Client: The target is an FeS cluster biogenesis domain-containing protein from Cytobacillus, possibly just one domain of it: MSVMFTFTSEAIEAIQSFQKDETTPSYVRYRIANVCCNQMQYDLAMTASAMPQEKIINFNGVDVLYHPADLKYLEGTEIDYKDDGFFIRSPHPLVATF

The starting binder is a nanobody, numbered sequentially along its chain: QVQLQESGGGLVEAGGSLRLSCLGSGLISIIRTMGWFRQAPGKEREFVASISRRLGLPNYADSVKGRFTISRDNAKNTVYLQMSSLKPEDTAVYYCAGFDEDDDPVWGQGTQVTVSS

Predicted complex (target, then binder):
Amino acid sequence: MSVMFTFTSEAIEAIQSFQKDETTPSYVRYRIANVCCNQMQYDLAMTASAMPQEKIINFNGVDVLYHPADLKYLEGTEIDYKDDGFFIRSPHPLVATF
Amino acid sequence: QVQLQESGGGLVEAGGSLRLSCLGSGLISIIRTMGWFRQAPGKEREFVASISRRLGLPNYADSVKGRFTISRDNAKNTVYLQMSSLKPEDTAVYYCAGFDEDDDPVWGQGTQVTVSS
């Protein structure tokens, strides 16, 4: 059985609050971004549409999109919400492999 | 269309603290993530920290985790980097960056941080 990532109840409640401000239904996309300098980073964003390759996990009414290619980096992480911001607890840091 | 302006750099003794600010202006709505990068003389630019504007998700380089804190104030279109326990190795020009939905960057002009021993 795969061990997926988790969202705390605080994170889910926060996302649901952001979704109430939207005029259309929305997903949360959880991905690995590589924006500069060979540095991988977690990215969490609201989006209106899924891409064909993405998979969906529902957390208490919140649809979260991820790409299977990212799963090895996302697996085991916990997304939490505190002090007006999301943050991620990971079992180990992201490292670019050479 | 998007301009980023850094402030708060300077000279500080080792163990000290500084707070950098990055003010975004122009078509800031296209920017999904803002962050900080740094470049020391003779070295490549390296990632320091970033934060998503909508959801407030931070990322940190391992070298600064536990010492630096990134935050944002969307009402002011500003991102902050609180730097603590500064070391001479933190000496660099610090650049603010903004990234659109395609991860294309906009860069500020940089602010010098010098940590003396």

Where do they meet?

Consultant: Mostly along the target's strands, including Arg31 to Cys36 and Gln41 to Met46, with Phe86 and Ile88 nearby and Phe18 on a helix. The nanobody uses all three binding loops, CDR1 to CDR3, and part of its framework. Every structure and binding effect here is a computational prediction, with no experimental measurement behind it.

Client: The first step is Arg54→Ile in the binder's CDR2. The arginine touches the target's Phe18 and forms a salt bridge with Glu22. What happens?

Consultant: It scores about level with the start, which remains the working design. Ile54 gives up both contacts and meets the target's Met46, while binder Phe37 and Asp103 adjust their contacts around target Asn34 and Val35. Gains and losses may simply cancel.

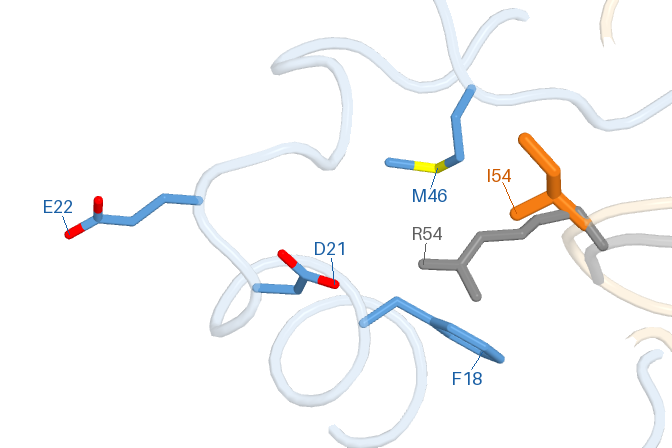
Arg54→Ile near target Phe18, Glu22 and Met46, with the old side chain gray, the new one orange and target residues blue. In every panel, a dashed line is a polar contact in that particular model; the discussion ignores those that don't recur across predictions.

Client: What about Leu55→Arg with Pro58→Gly, both in CDR2? Leu55 nestles among the target's Phe18, Leu44, Ala45, Met46 and Phe86, while Pro58 only grazes Phe86 and Phe87.

Consultant: The calculation strongly disfavors the pair, and yields no reliable complex from which to read contacts. A charge probably suits that oily patch poorly, and glycine may loosen the loop, but the effects cannot be separated.

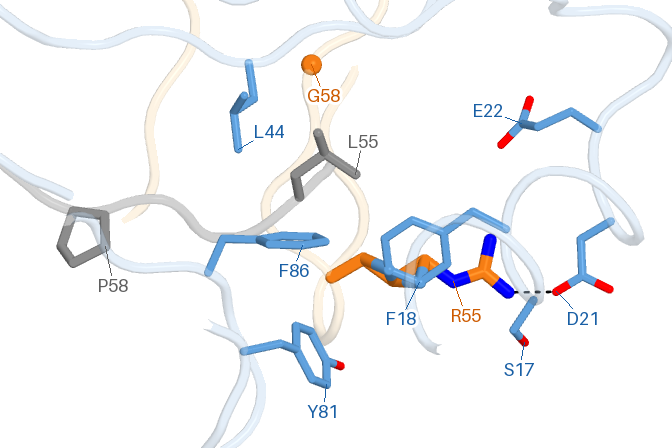
Leu55→Arg and Pro58→Gly near target Phe18, Leu44 and Phe86.

Client: Next is Leu55→Asp, at that same patch, with Asn59→Arg. Asn59, also in CDR2, touches the target's Gln41 and hydrogen-bonds to the backbone of Tyr42.

Consultant: This scores far below the working design, and the binder's placement is uncertain. Burying aspartate among nonpolar groups is usually costly, and arginine may be unable to keep the backbone bond. Either could be responsible.

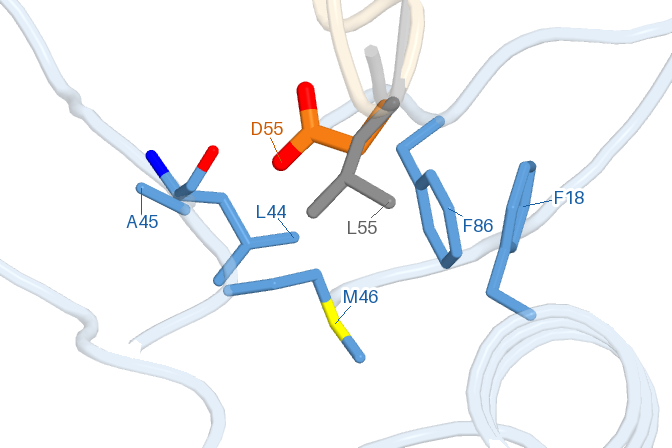
Leu55→Asp, laid onto the earlier design's pose, with target Phe18, Leu44, Met46 and Phe86.

Client: And Arg32→Lys with Gly56→Leu? Arg32, in CDR1, forms a salt bridge with the target's Asp43 but lies near its like-charged Arg31. Gly56, in CDR2, brushes Gly85 and Phe86.

Consultant: Expect these to hurt badly; no dependable arrangement emerges. Lysine keeps the charge, so I suspect leucine more, since it adds bulk where glycine may permit a tight turn. The step does not isolate it, though.

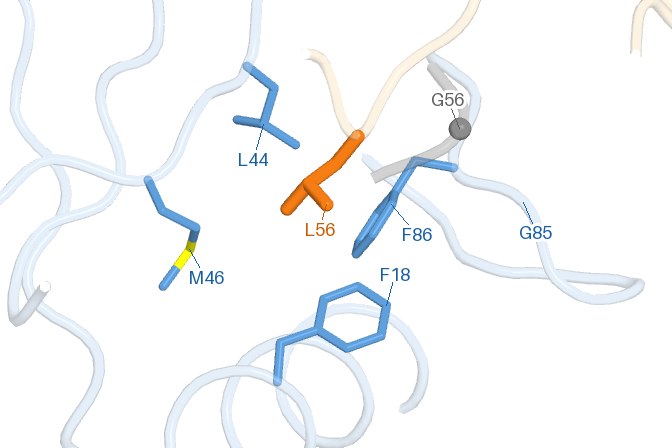
Gly56→Leu near target Phe18, Gly85 and Phe86.

Client: How about Ser50→Asn and Leu57→Asp, in CDR2? Ser50 hydrogen-bonds to the target's Gln41. Leu57 lies against Tyr42, Asp43, Leu44, Phe86, Phe87 and Ile88.

Consultant: They are heavily disfavored by the calculation, with no trustworthy model of the complex. Aspartate would bring charge to a largely hydrophobic surface, close to the target's own Asp43. The larger asparagine could also disturb the bond to Gln41.

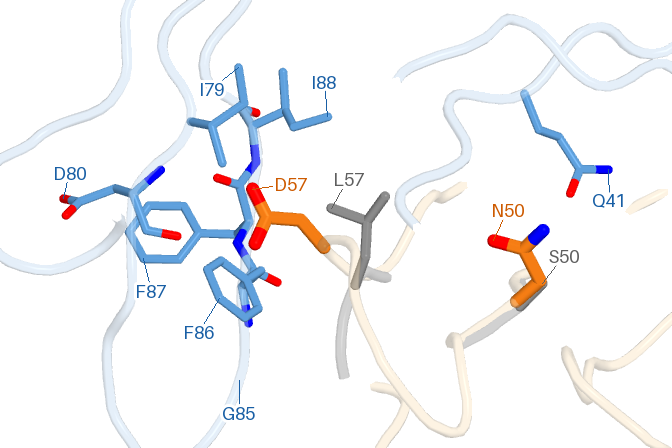
Leu57→Asp and Ser50→Asn, laid onto the earlier design's pose, with target Gln41, Phe86, Phe87 and Ile88.

Client: Now Ser50→Arg, again changing the partner of target Gln41, with Phe99→Ile. Phe99, in CDR3, rests on the target's Val35.

Consultant: The result scores far below the working design and cannot be positioned with confidence. Arginine may be too long for the space serine fills, and isoleucine may cover Val35 less well than a ring does.

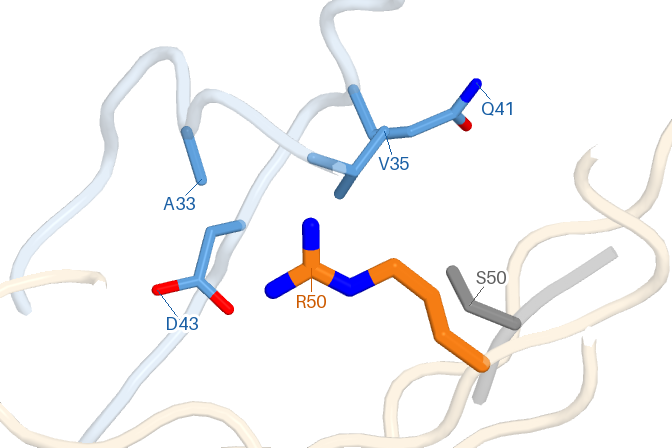
Ser50→Arg near target Val35, Gln41 and Asp43.

Client: What does Phe99→Val do alone, at that contact with target Val35?

Consultant: It is expected to hurt severely, leaving no convincing binding geometry. As the only mutation, it takes the blame. Valine is hydrophobic too, so the ring's size and shape probably matter, whether for reaching the target or supporting CDR3.

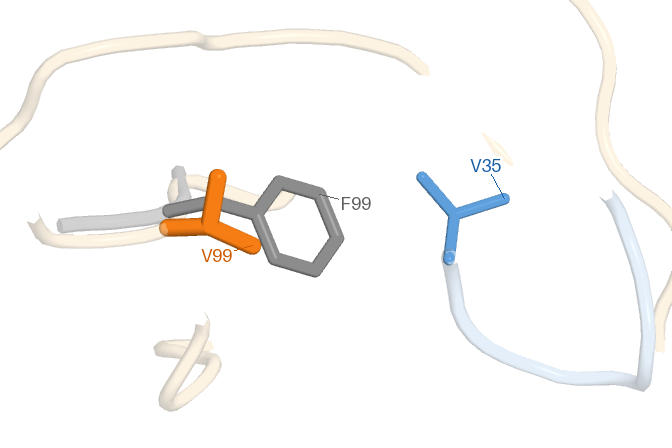
Phe99→Val beside target Val35.

Client: Then Phe99→Leu, over the same valine, with Ser52→Arg in CDR2. Ser52 makes only slight contact with the target's Leu44.

Consultant: The calculation disfavors this by a wide margin, and the new contacts are unresolved. Leucine also lacks the flat ring, while arginine could crowd the interface or be repelled by the target's Arg31.

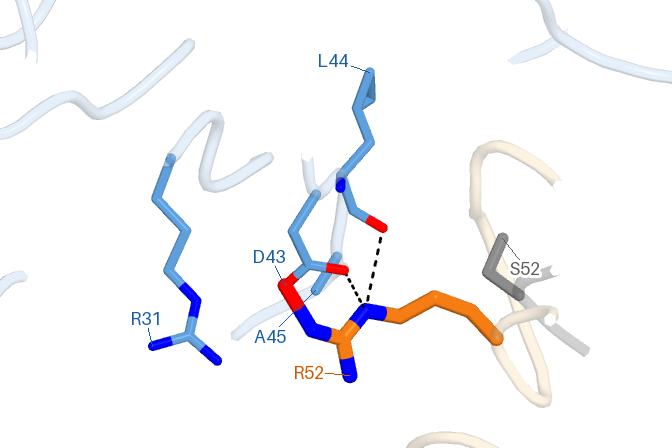
Ser52→Arg near target Arg31, Asp43 and Leu44.

Client: And Leu55→Asn with Phe99→Tyr? The old residues cover the target's Phe18 patch and Val35, respectively.

Consultant: Together they score far below the working design, with no reliable placement. Asparagine is about leucine's size but polar, which could be enough to spoil the patch. That leaves open whether tyrosine alone is tolerated.

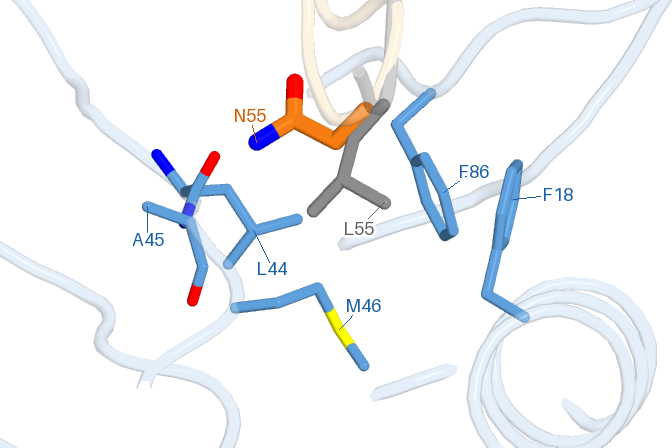
Leu55→Asn, laid onto the earlier design's pose, with target Phe18, Leu44, Met46 and Phe86.

Client: What about Asn59→Arg by itself, replacing the contacts with target Gln41 and the Tyr42 backbone?

Consultant: It is strongly disfavored by the calculation, which settles on no credible complex. A short amide seems to suit the exposed edge of that strand better than a long, charged chain. This mutation could therefore account for the earlier result with Leu55→Asp.

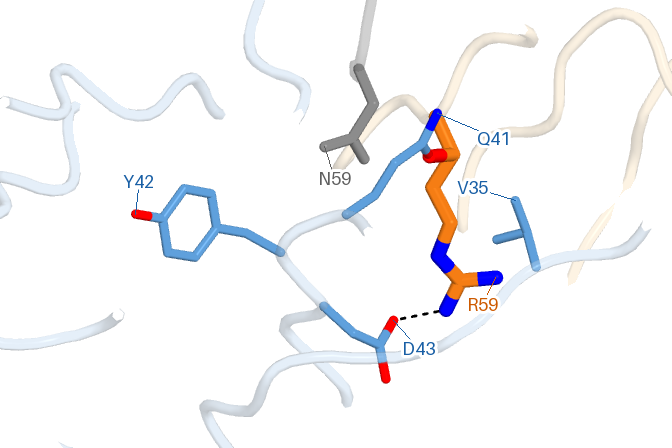
Asn59→Arg near target Gln41, Tyr42 and Asp43.

Client: Next come Leu55→Ile and Phe99→Leu, at the target's Phe18 patch and Val35 again.

Consultant: They are expected to hurt greatly, and the modelled pose is unreliable. Both stay hydrophobic, so shape is the likely issue: isoleucine branches closer to the backbone, and leucine is smaller than phenylalanine. Either or both may matter.

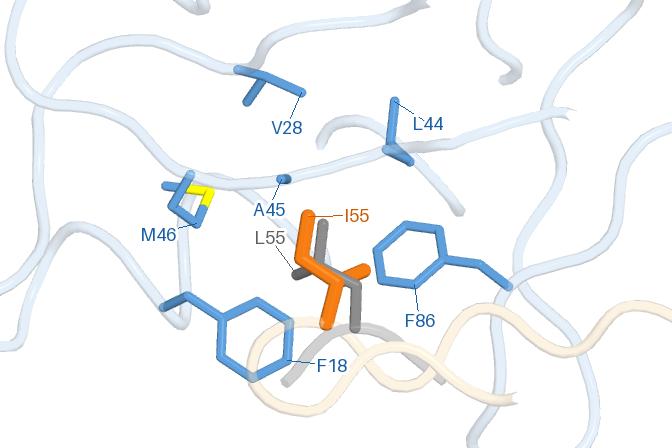
Leu55→Ile near target Phe18, Leu44, Met46 and Phe86.

Client: What of Arg32→Asn with Leu57→Met? Arg32 pairs with the target's Asp43 near Arg31, and Leu57 spans Tyr42 to Leu44 and Phe86 to Ile88.

Consultant: The pair is favored by the calculation and becomes the working design. Asn32 hydrogen-bonds to Asp43, and Met57 keeps the leucine's contacts except Phe87. In CDR3, Phe99 gains target Cys36, Glu101 makes a backbone hydrogen bond with Arg31, and Asp103 reaches Ala33. Removing the repulsion with Arg31 may let that loop settle closer, and flexible methionine may fit its surface better. Neither mutation can claim the credit alone.

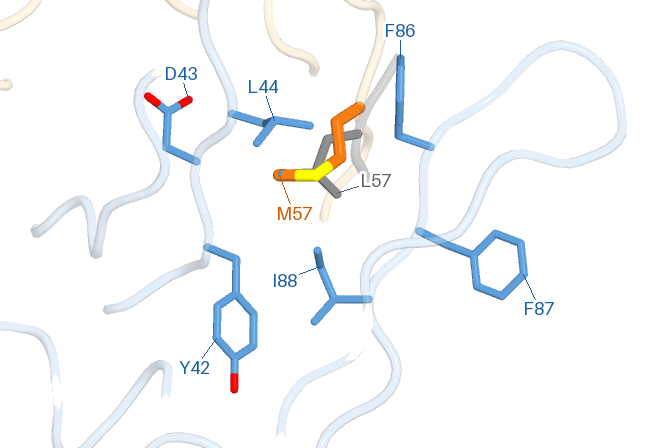
Leu57→Met against target Tyr42, Leu44, Phe86 and Ile88.

Client: On that background, what does Arg54→Ile do? Arg54 now touches the target's Met46 and still forms its salt bridge with Glu22.

Consultant: Here it scores above the working design and is carried forward. Ile54 keeps the Met46 contact and drops the salt bridge. A compact hydrophobic group may suit the spot, but the contacts do not really explain the gain. The same mutation is neutral in the starting design, so its value appears to depend on context.

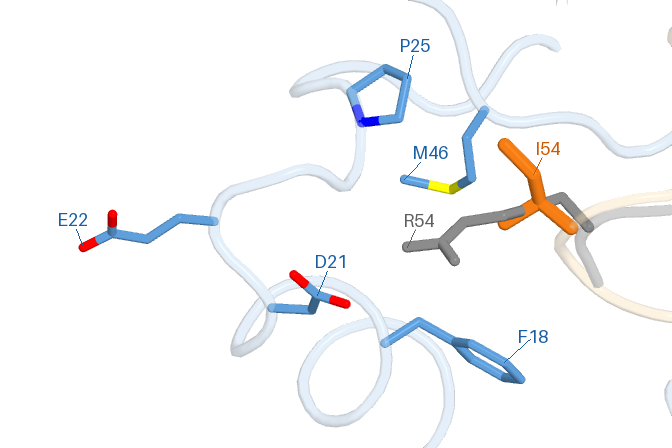
Arg54→Ile near target Phe18, Glu22, Pro25 and Met46.

Client: And Ile54→Phe, at that contact with target Met46?

Consultant: That is expected to hurt, so isoleucine stays. Phe54 still touches Met46 and also reaches the target's Pro25. The added contact brings no predicted benefit, perhaps because the rigid ring fits less comfortably.

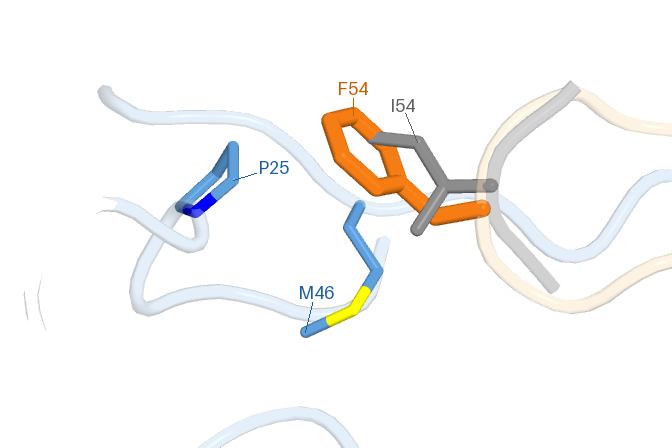
Ile54→Phe beside target Pro25 and Met46.

Client: How about Met57→Ala with Asp103→Arg? Met57 touches the target's Tyr42, Asp43, Leu44, Phe86 and Ile88. Asp103 forms a salt bridge with Arg31, touches Ala33 and Asn34, and hydrogen-bonds to the Asn34 backbone.

Consultant: This scores far below the working design, without a dependable model. Alanine would leave a hydrophobic surface uncovered, and arginine would turn attraction to Arg31 into repulsion. Their shares are unknown.

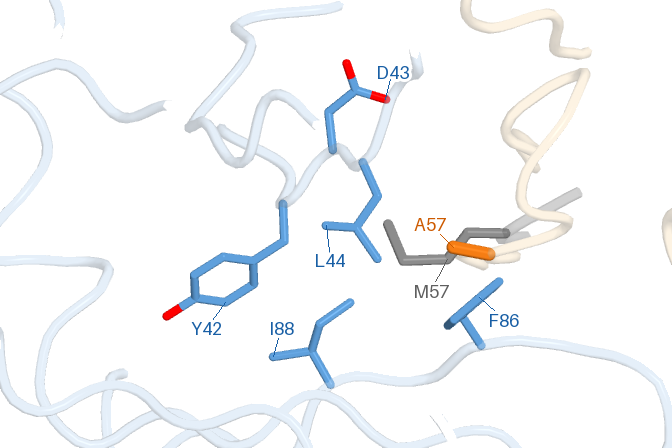
Met57→Ala near target Tyr42, Leu44, Phe86 and Ile88.

Client: What about Leu55→Val alone, among the target's Phe18, Leu44, Ala45, Met46 and Phe86?

Consultant: The calculation sharply disfavors it and cannot place the binder reliably. Hydrophobicity alone seems insufficient. Valine is shorter and branches earlier, so it probably fails to fill the patch as leucine does.

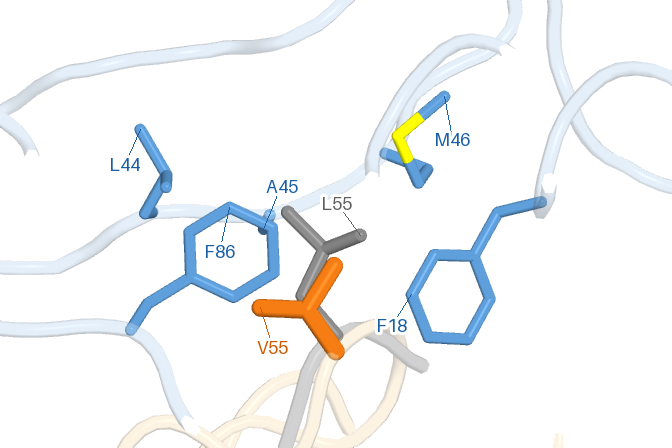
Leu55→Val, laid onto the earlier design's pose, with target Phe18, Leu44, Met46 and Phe86.

Client: And Asn32→Ser with Ser50→Ala? The old residues hydrogen-bond to the target's Asp43 and Gln41, respectively.

Consultant: They are expected to hurt considerably, and no firm pose emerges. Alanine has no side-chain group to bond with Gln41, and serine may be too short to reach Asp43, though neither change is isolated.

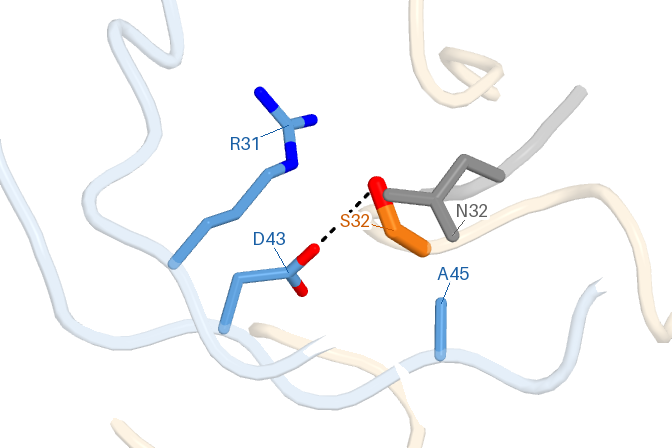
Asn32→Ser near target Arg31, Asp43 and Ala45.

Client: Which design is best overall?

Consultant: The one carrying Arg32→Asn, Arg54→Ile and Leu57→Met. It scores far above the start, although its predicted interface is only moderately confident. Its sequence is: QVQLQESGGGLVEAGGSLRLSCLGSGLISIINTMGWFRQAPGKEREFVASISRILGMPNYADSVKGRFTISRDNAKNTVYLQMSSLKPEDTAVYYCAGFDEDDDPVWGQGTQVTVSS

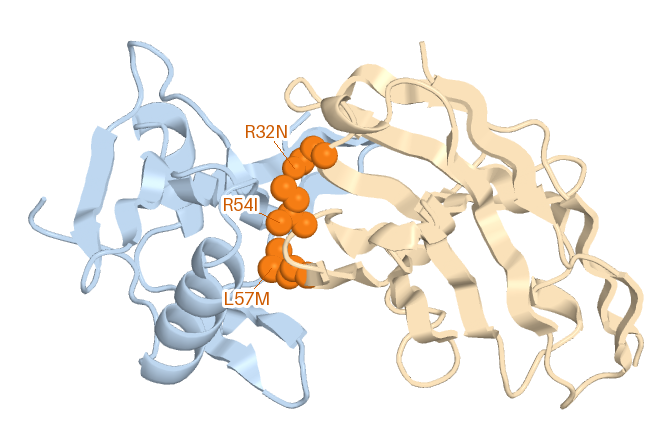
The final complex, with the target pale blue, the binder pale orange and side chains that differ from the start as orange spheres.

Client: So what does this target want from a binder?

Consultant: The predictions favor well-fitted hydrophobic side chains in CDR2: Leu55 in the patch around the target's Phe18, Leu44 and Phe86, Met57 between Tyr42 and Ile88, and Ile54 against Met46. They also favor Phe99 over the target's Val35 and Cys36, beside framework contacts from Phe37 and Trp107, which no step varies.

Along the target's strand, the preferred binder residues are small and polar: Asn32 for Asp43, Ser50 for Gln41 and Asn59 for the Tyr42 backbone. Acidic Glu101 and Asp103 in CDR3 complement the target's Arg29 and Arg31.

The clearest things to avoid, from single mutations, are valine at binder position 55 or 99, arginine at 59 and, less severely, phenylalanine at 54. Paired mutations argue more tentatively against charged or polar groups at 55 and 57, losing the hydrogen bond at 50, and positive charge facing the target's Arg31.